User: The target is a cullin neddylation domain-containing protein from Opisthokonta, possibly just one domain of it: MAESSDVLKAVDEDRKYVIQATIVRIMKARKTMKNQALSKRSFQQISQRFAPKIPDIKKAIETLLEKEYIERVDGSKDTFAYVA
The starting design is a 94-residue minibinder: SRAGRRFYKDLYRQLDKYEKYLIKAFKRVARRKRLSRREAREFIRKYRDVRNAAGKLSRMDNVPLTDDEYEQRAQAFIDSLEELQRVILEVARR
What is the site like?

Model: It is mostly helical. The target offers nonpolar side chains such as Val7 and Val24, aromatic Tyr17, Tyr69 and Tyr82, acidic Glu3, Asp6 and Asp14, and basic Arg25, Lys28 and Arg49. Every structure and binding outcome here is computed, and none is measured. Each mutant is compared with the template, the best design so far. The first template is the starting design, which has no reliable pose.

User: Is the phenylalanine 7 to leucine mutant a stronger binder than the template?

Model: No, it is predicted to be weaker. The replacement removes an aromatic ring from the binder's first helix, but neither design docks convincingly, so contacts cannot explain the loss.

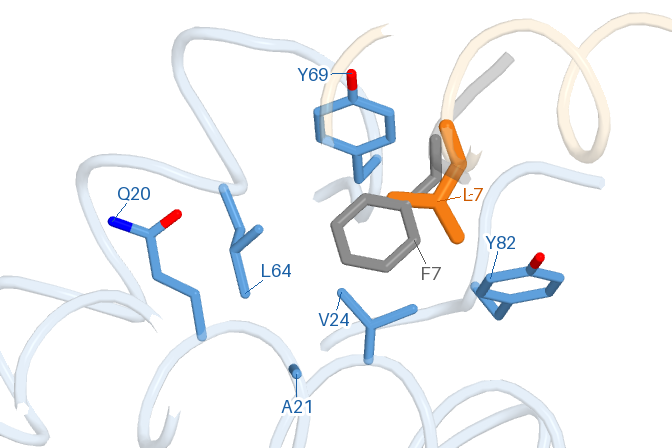
Phenylalanine 7 to leucine near target Gln20, Val24 and Tyr69, with the old side chain gray, the new one orange and target residues blue. Dashes in these pictures mark polar contacts in a single prediction; only those that persist from model to model count as bonds in the text.

User: With phenylalanine 7 to isoleucine and tyrosine 18 to tryptophan, is binding tighter or looser?

Model: Looser, by prediction. Both lie in the first helix, and the pose remains uncertain. Neither can be blamed alone, though both aliphatic substitutes for Phe7 now appear in poorer mutants.

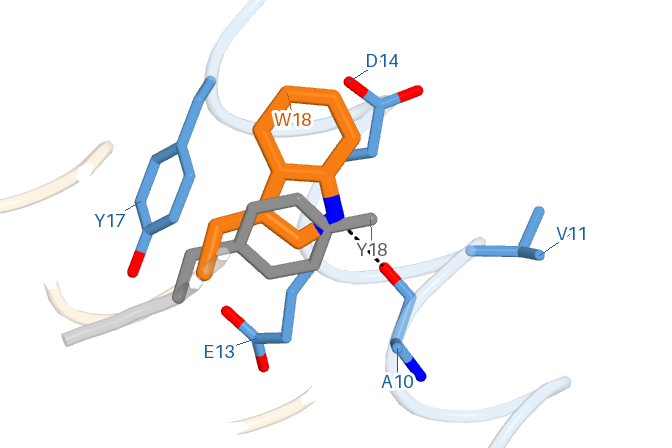
Tyrosine 18 to tryptophan, with target Ala10, Glu13, Asp14 and Tyr17.

User: Do tyrosine 70 to arginine and alanine 92 to leucine make a better binder?

Model: Yes, the prediction improves, and this becomes the template. A credible pose emerges, with Leu92 in the binder's third helix resting against target Ser4 and Val7. Arg70, in the same helix, makes no consistent contact. The added nonpolar packing is a plausible cause, but this pair cannot separate the two effects.

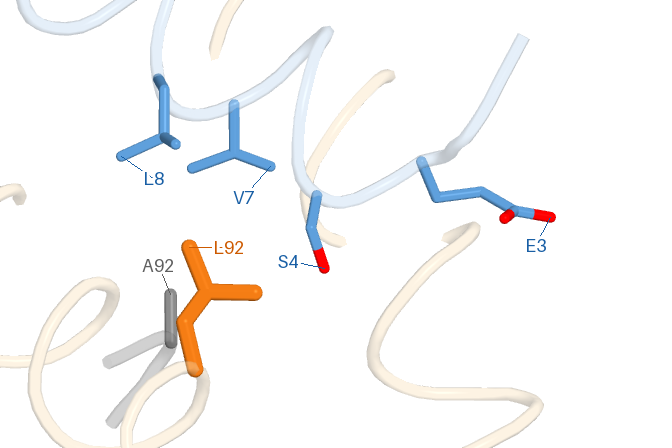
Alanine 92 to leucine, with target Ser4, Val7 and Leu8.

User: Is the mutant with tyrosine 8 to aspartate and glutamine 75 to tyrosine stronger?

Model: No, it is predicted to be far weaker and has no dependable pose. In the template, Tyr8 in the first helix hydrogen-bonds to target Lys28, and Gln75 in the third grazes Arg49. Losing that bond or adding a bulky ring could each be responsible.

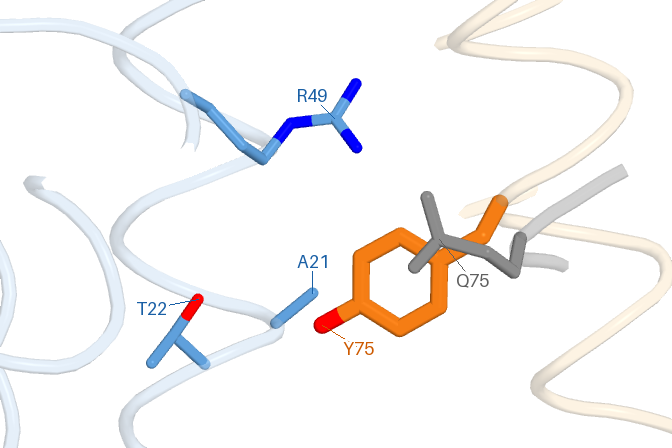
Glutamine 75 to tyrosine, with target Ala21, Thr22 and Arg49.

User: Does glutamate 71 to aspartate tighten or loosen binding?

Model: It loosens predicted binding, and the pose becomes uncertain. Glu71, in the third helix, lies against target Arg25 and forms salt bridges with Arg25 and Lys28. Aspartate keeps the charge but is one carbon shorter, which suggests that reach matters.

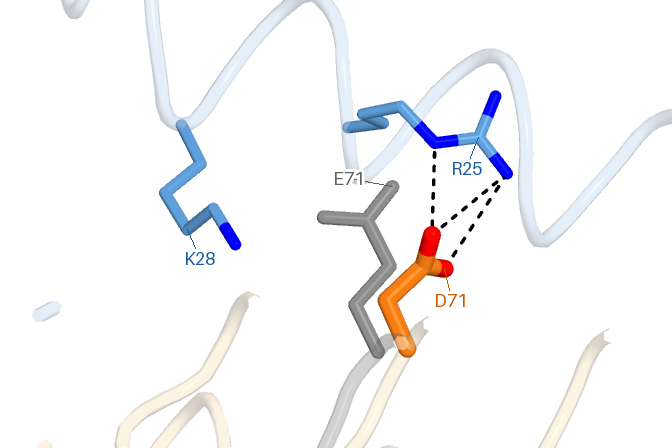
Glutamate 71 to aspartate, with target Arg25 and Lys28.

User: Does glutamine 75 to glutamate improve the binder?

Model: Yes, in the prediction, and it joins the template. Where glutamine only brushed target Arg49, glutamate forms salt bridges with both Arg25 and Arg49. A similar shape with a negative charge appears to suit this basic patch.

Elsewhere, the binder's Phe7 gains contact with Gln20, its Asp67 with Tyr82 and its Glu82 with Arg49. Its Tyr8 and Arg6 lose hydrogen bonds to Lys28 and the Glu68 backbone, and its Asp10 stops packing against Tyr69.

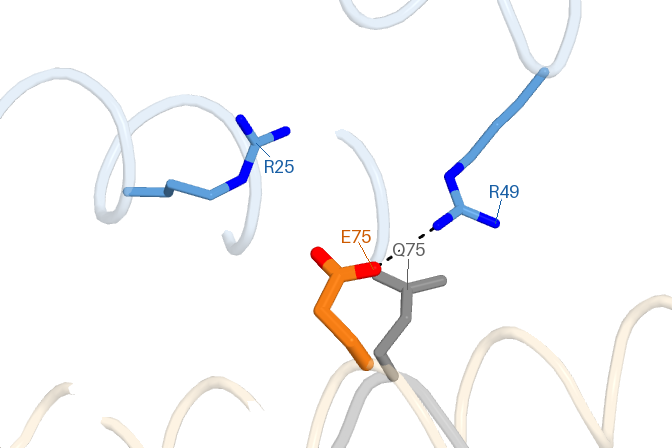
Glutamine 75 to glutamate, with target Arg25 and Arg49.

User: Do tyrosine 8 to arginine and phenylalanine 26 to isoleucine give a stronger binder?

Model: No, a much weaker one is predicted, with no trustworthy pose. Both first-helix residues make only glancing contact in the template, Tyr8 with target Val24 and Lys28, and Phe26 with Val7. Arginine might repel Lys28, or the rings might support the binder's fold, but these faint contacts do not settle it.

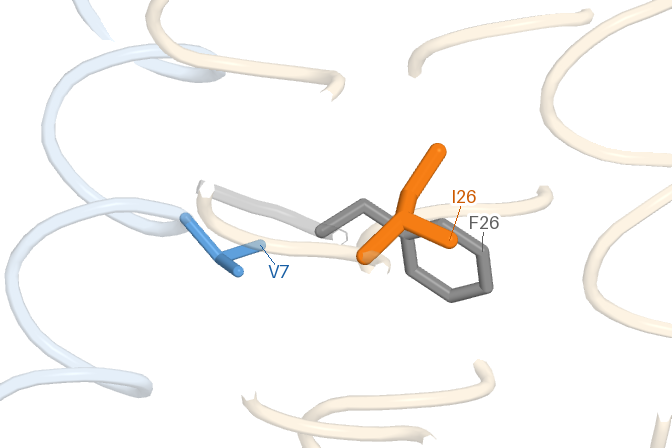
Phenylalanine 26 to isoleucine, with target Val7.

User: Does the glutamine 14 to alanine mutant bind more tightly or more loosely?

Model: Far more tightly, by prediction, so it becomes the template. Gln14, in the first helix, only skims target Tyr17 and Gln20, whereas alanine sits against Tyr17. The binder's Leu11, Leu22 and Ile78 also gain packing against Ala21, Val7 and Val18, respectively. The small side chain probably lets the helices settle closer.

That seems to outweigh losing the salt bridges from Asp10 to target Lys67 and from Glu71 to target Arg25, along with Leu89's contact with target Val11.

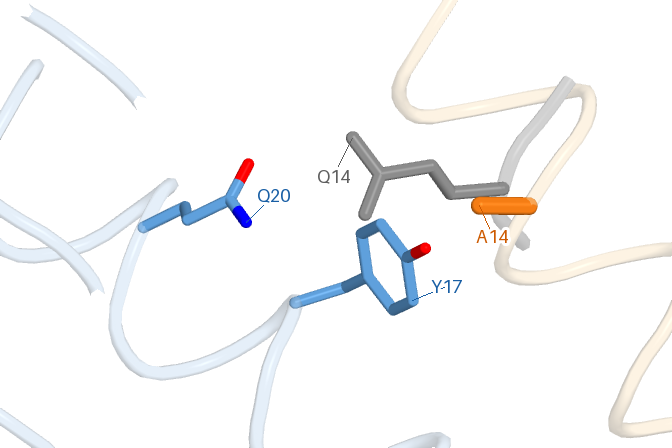
Glutamine 14 to alanine, with target Tyr17 and Gln20.

User: Does tyrosine 18 to arginine make it a better binder?

Model: No, a worse one in the prediction. Arginine keeps this first-helix position's contacts with target Glu13 and Tyr17 and adds a salt bridge to Asp14. However, the binder's Leu11 and Leu22 come away from Ala21 and Val7. The new charge pair apparently does not repay that lost packing.

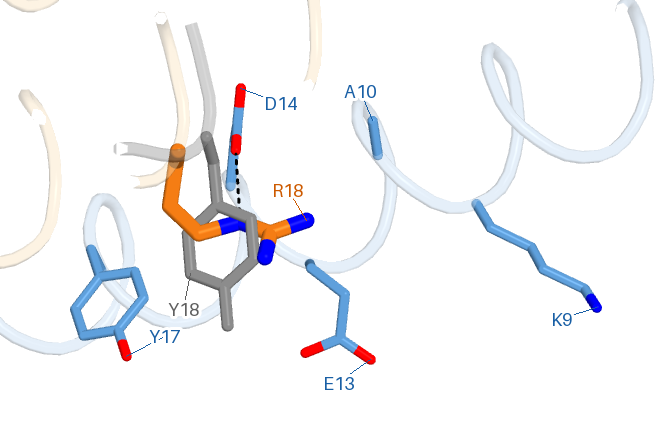
Tyrosine 18 to arginine, with target Glu13, Asp14 and Tyr17.

User: Is the leucine 92 to alanine mutant stronger than the template?

Model: No, it is predicted to be far weaker. Alanine still meets target Ser4 but loses Val7. The first helix also shifts its contacts: Leu11 leaves target Tyr17 and Ala21, Tyr18 trades Glu13 for Ala10 and Asp14, and Arg32 packs against Glu3. This reversal isolates Leu92's value and suggests that it steadies the wider interface.

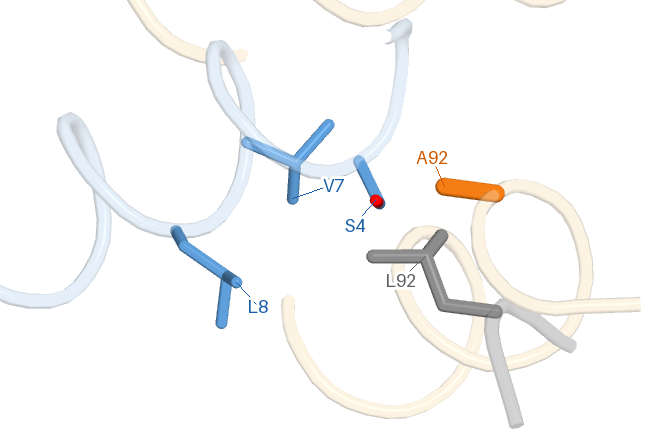
Leucine 92 to alanine, with target Ser4, Val7 and Leu8.

User: Is binding tighter or looser with leucine 92 to arginine?

Model: Much looser, as modelled, with no reliable pose. Arginine is long enough, but it brings a charge to where leucine covers target Ser4 and Val7. Taken with the alanine result, this suggests the position needs both bulk and nonpolar character.

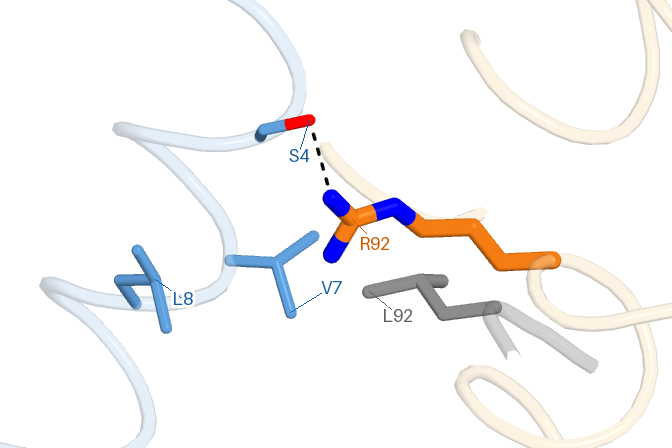
Leucine 92 to arginine, with target Ser4, Val7 and Leu8.

User: Does glutamate 71 to arginine give a better binder?

Model: No, the prediction is far worse, and no convincing pose remains. The template's Glu71 packs against target Arg25 and Lys28 and forms a salt bridge with Lys28. Reversing its charge probably turns attraction into repulsion.

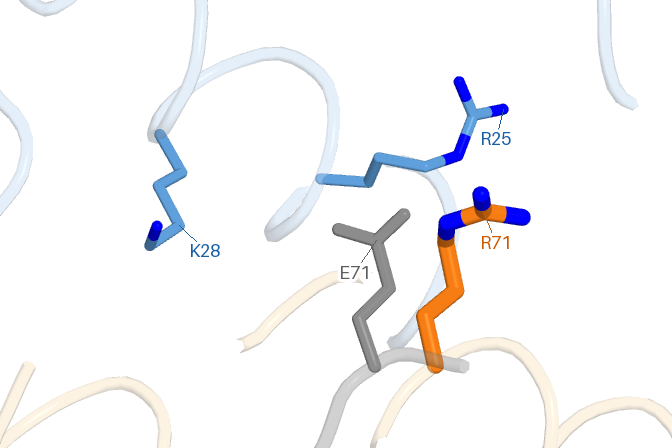
Glutamate 71 to arginine, with target Arg25 and Lys28.

User: Is the glycine 4 to threonine mutant a stronger binder?

Model: No, it is predicted to be equivalent, so the template stays. Gly4, early in the first helix, lies just within reach of target Tyr82 and Ala84. Threonine hydrogen-bonds to Tyr82, but the binder's Asp67 loses its own bond to that residue, so the exchange seems to cancel out.

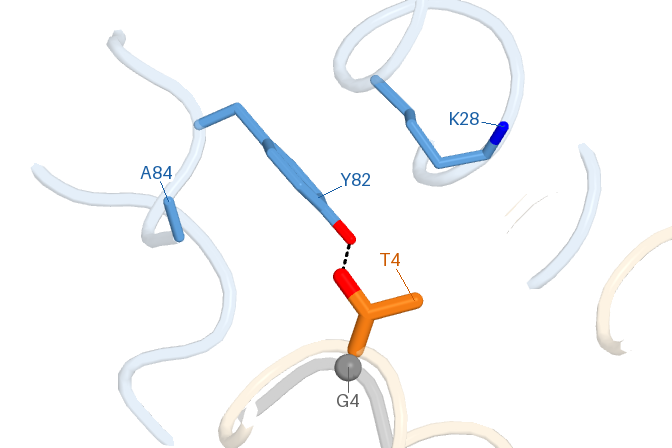
Glycine 4 to threonine, with target Tyr82 and Ala84.

User: Does arginine 6 to lysine bind more tightly or more loosely?

Model: Neither; it is expected to bind about as well, and Arg6 stays. Both side chains reach from the first helix to pack against and hydrogen-bond with target Tyr69. Lysine lacks arginine's bond to the target's Lys67 backbone, which therefore looks dispensable.

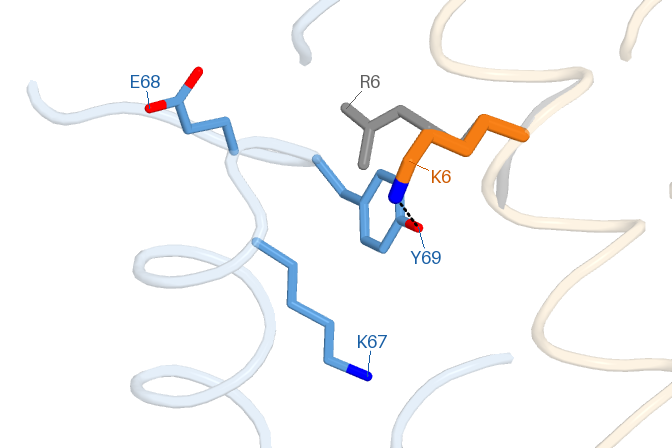
Arginine 6 to lysine, with target Lys67, Glu68 and Tyr69.

User: Does aspartate 68 to tryptophan improve the binder?

Model: No, the prediction is about the same, and the template is unchanged. Asp68, in the third helix, forms a salt bridge with target Lys28, while tryptophan finds no lasting contact. Other binder residues may compensate: Tyr8 and the Asp67 backbone hydrogen-bond to Lys28, and Glu71 regains its bridge to Arg25.

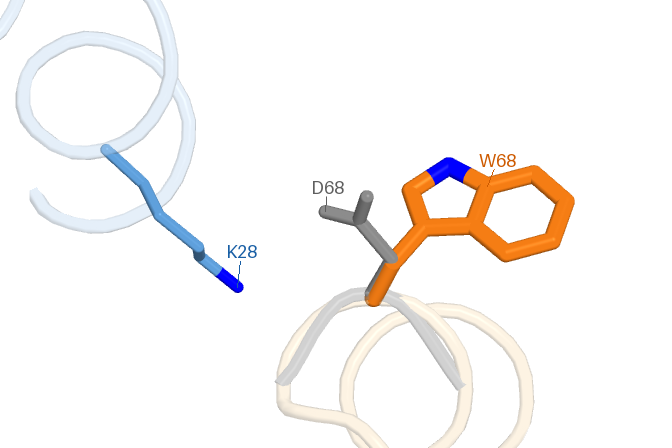
Aspartate 68 to tryptophan, with target Lys28.

User: Is the glutamate 82 to aspartate mutant stronger?

Model: No, it is computed to be equivalent and is not carried forward. The shorter acid keeps this third-helix salt bridge to target Arg49. It no longer packs against that arginine, but the binder's Ile78 now does. Length seems less important here than at position 71.

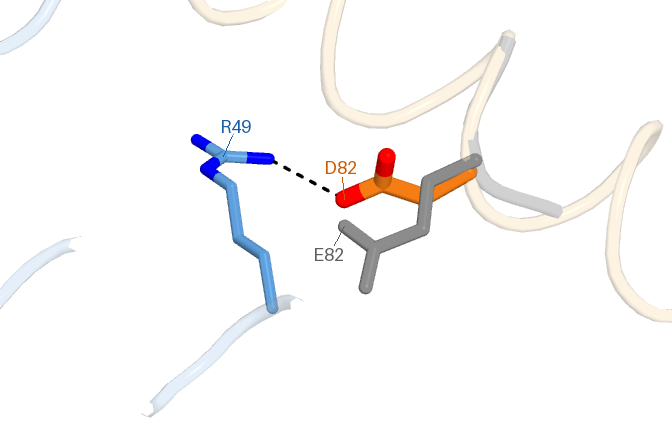
Glutamate 82 to aspartate, with target Arg49.

User: Does glutamate 71 to asparagine tighten or loosen binding?

Model: It greatly loosens predicted binding and leaves the pose uncertain. Asparagine is shorter and neutral, so it cannot reproduce the salt bridge to target Lys28. With aspartate and arginine also faring worse, the position appears to need both glutamate's charge and its reach.

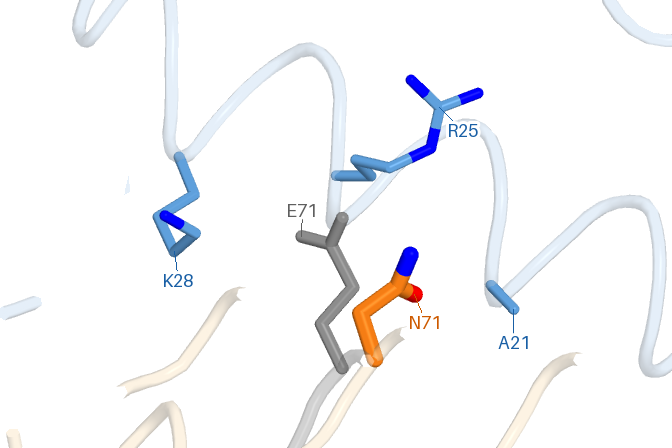
Glutamate 71 to asparagine, with target Arg25 and Lys28.

User: Which design is best overall?

Model: The one combining tyrosine 70 to arginine, alanine 92 to leucine, glutamine 75 to glutamate and glutamine 14 to alanine. It is predicted to bind far better than the starting design, with a confidently modelled interface.

Its sequence is: SRAGRRFYKDLYRALDKYEKYLIKAFKRVARRKRLSRREAREFIRKYRDVRNAAGKLSRMDNVPLTDDEREQRAEAFIDSLEELQRVILEVLRR

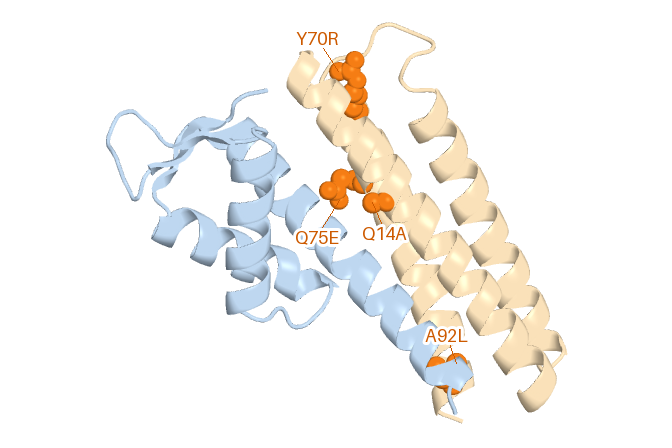
The whole final complex, with the target pale blue, the binder pale orange and side chains that differ from the start as orange spheres.

User: What does this target want from a binder?

Model: The predictions favor close packing along two binder helices, plus acids facing the target's basic patch. In the first helix, they favor small Ala14 against target Tyr17, with Tyr18 and nonpolar Leu11 and Leu22 nearby. Phe7 packs among target Gln20, Ala21, Val24, Leu64 and Tyr69, and the binder's Arg28 and Arg32 pair with target Asp6 and Glu3, though those two arginines are untested.

In the third helix, they favor a bulky nonpolar residue at 92 against target Val7, and glutamates at 71 and 75 facing Arg25, Lys28 and Arg49. Binder position 82 accepts either acid, and positions 4, 6 and 68 tolerate the replacements tried. The predictions argue against shortening, neutralizing or reversing the acid at 71, shrinking or charging position 92, and gaining a salt bridge at the expense of nonpolar packing.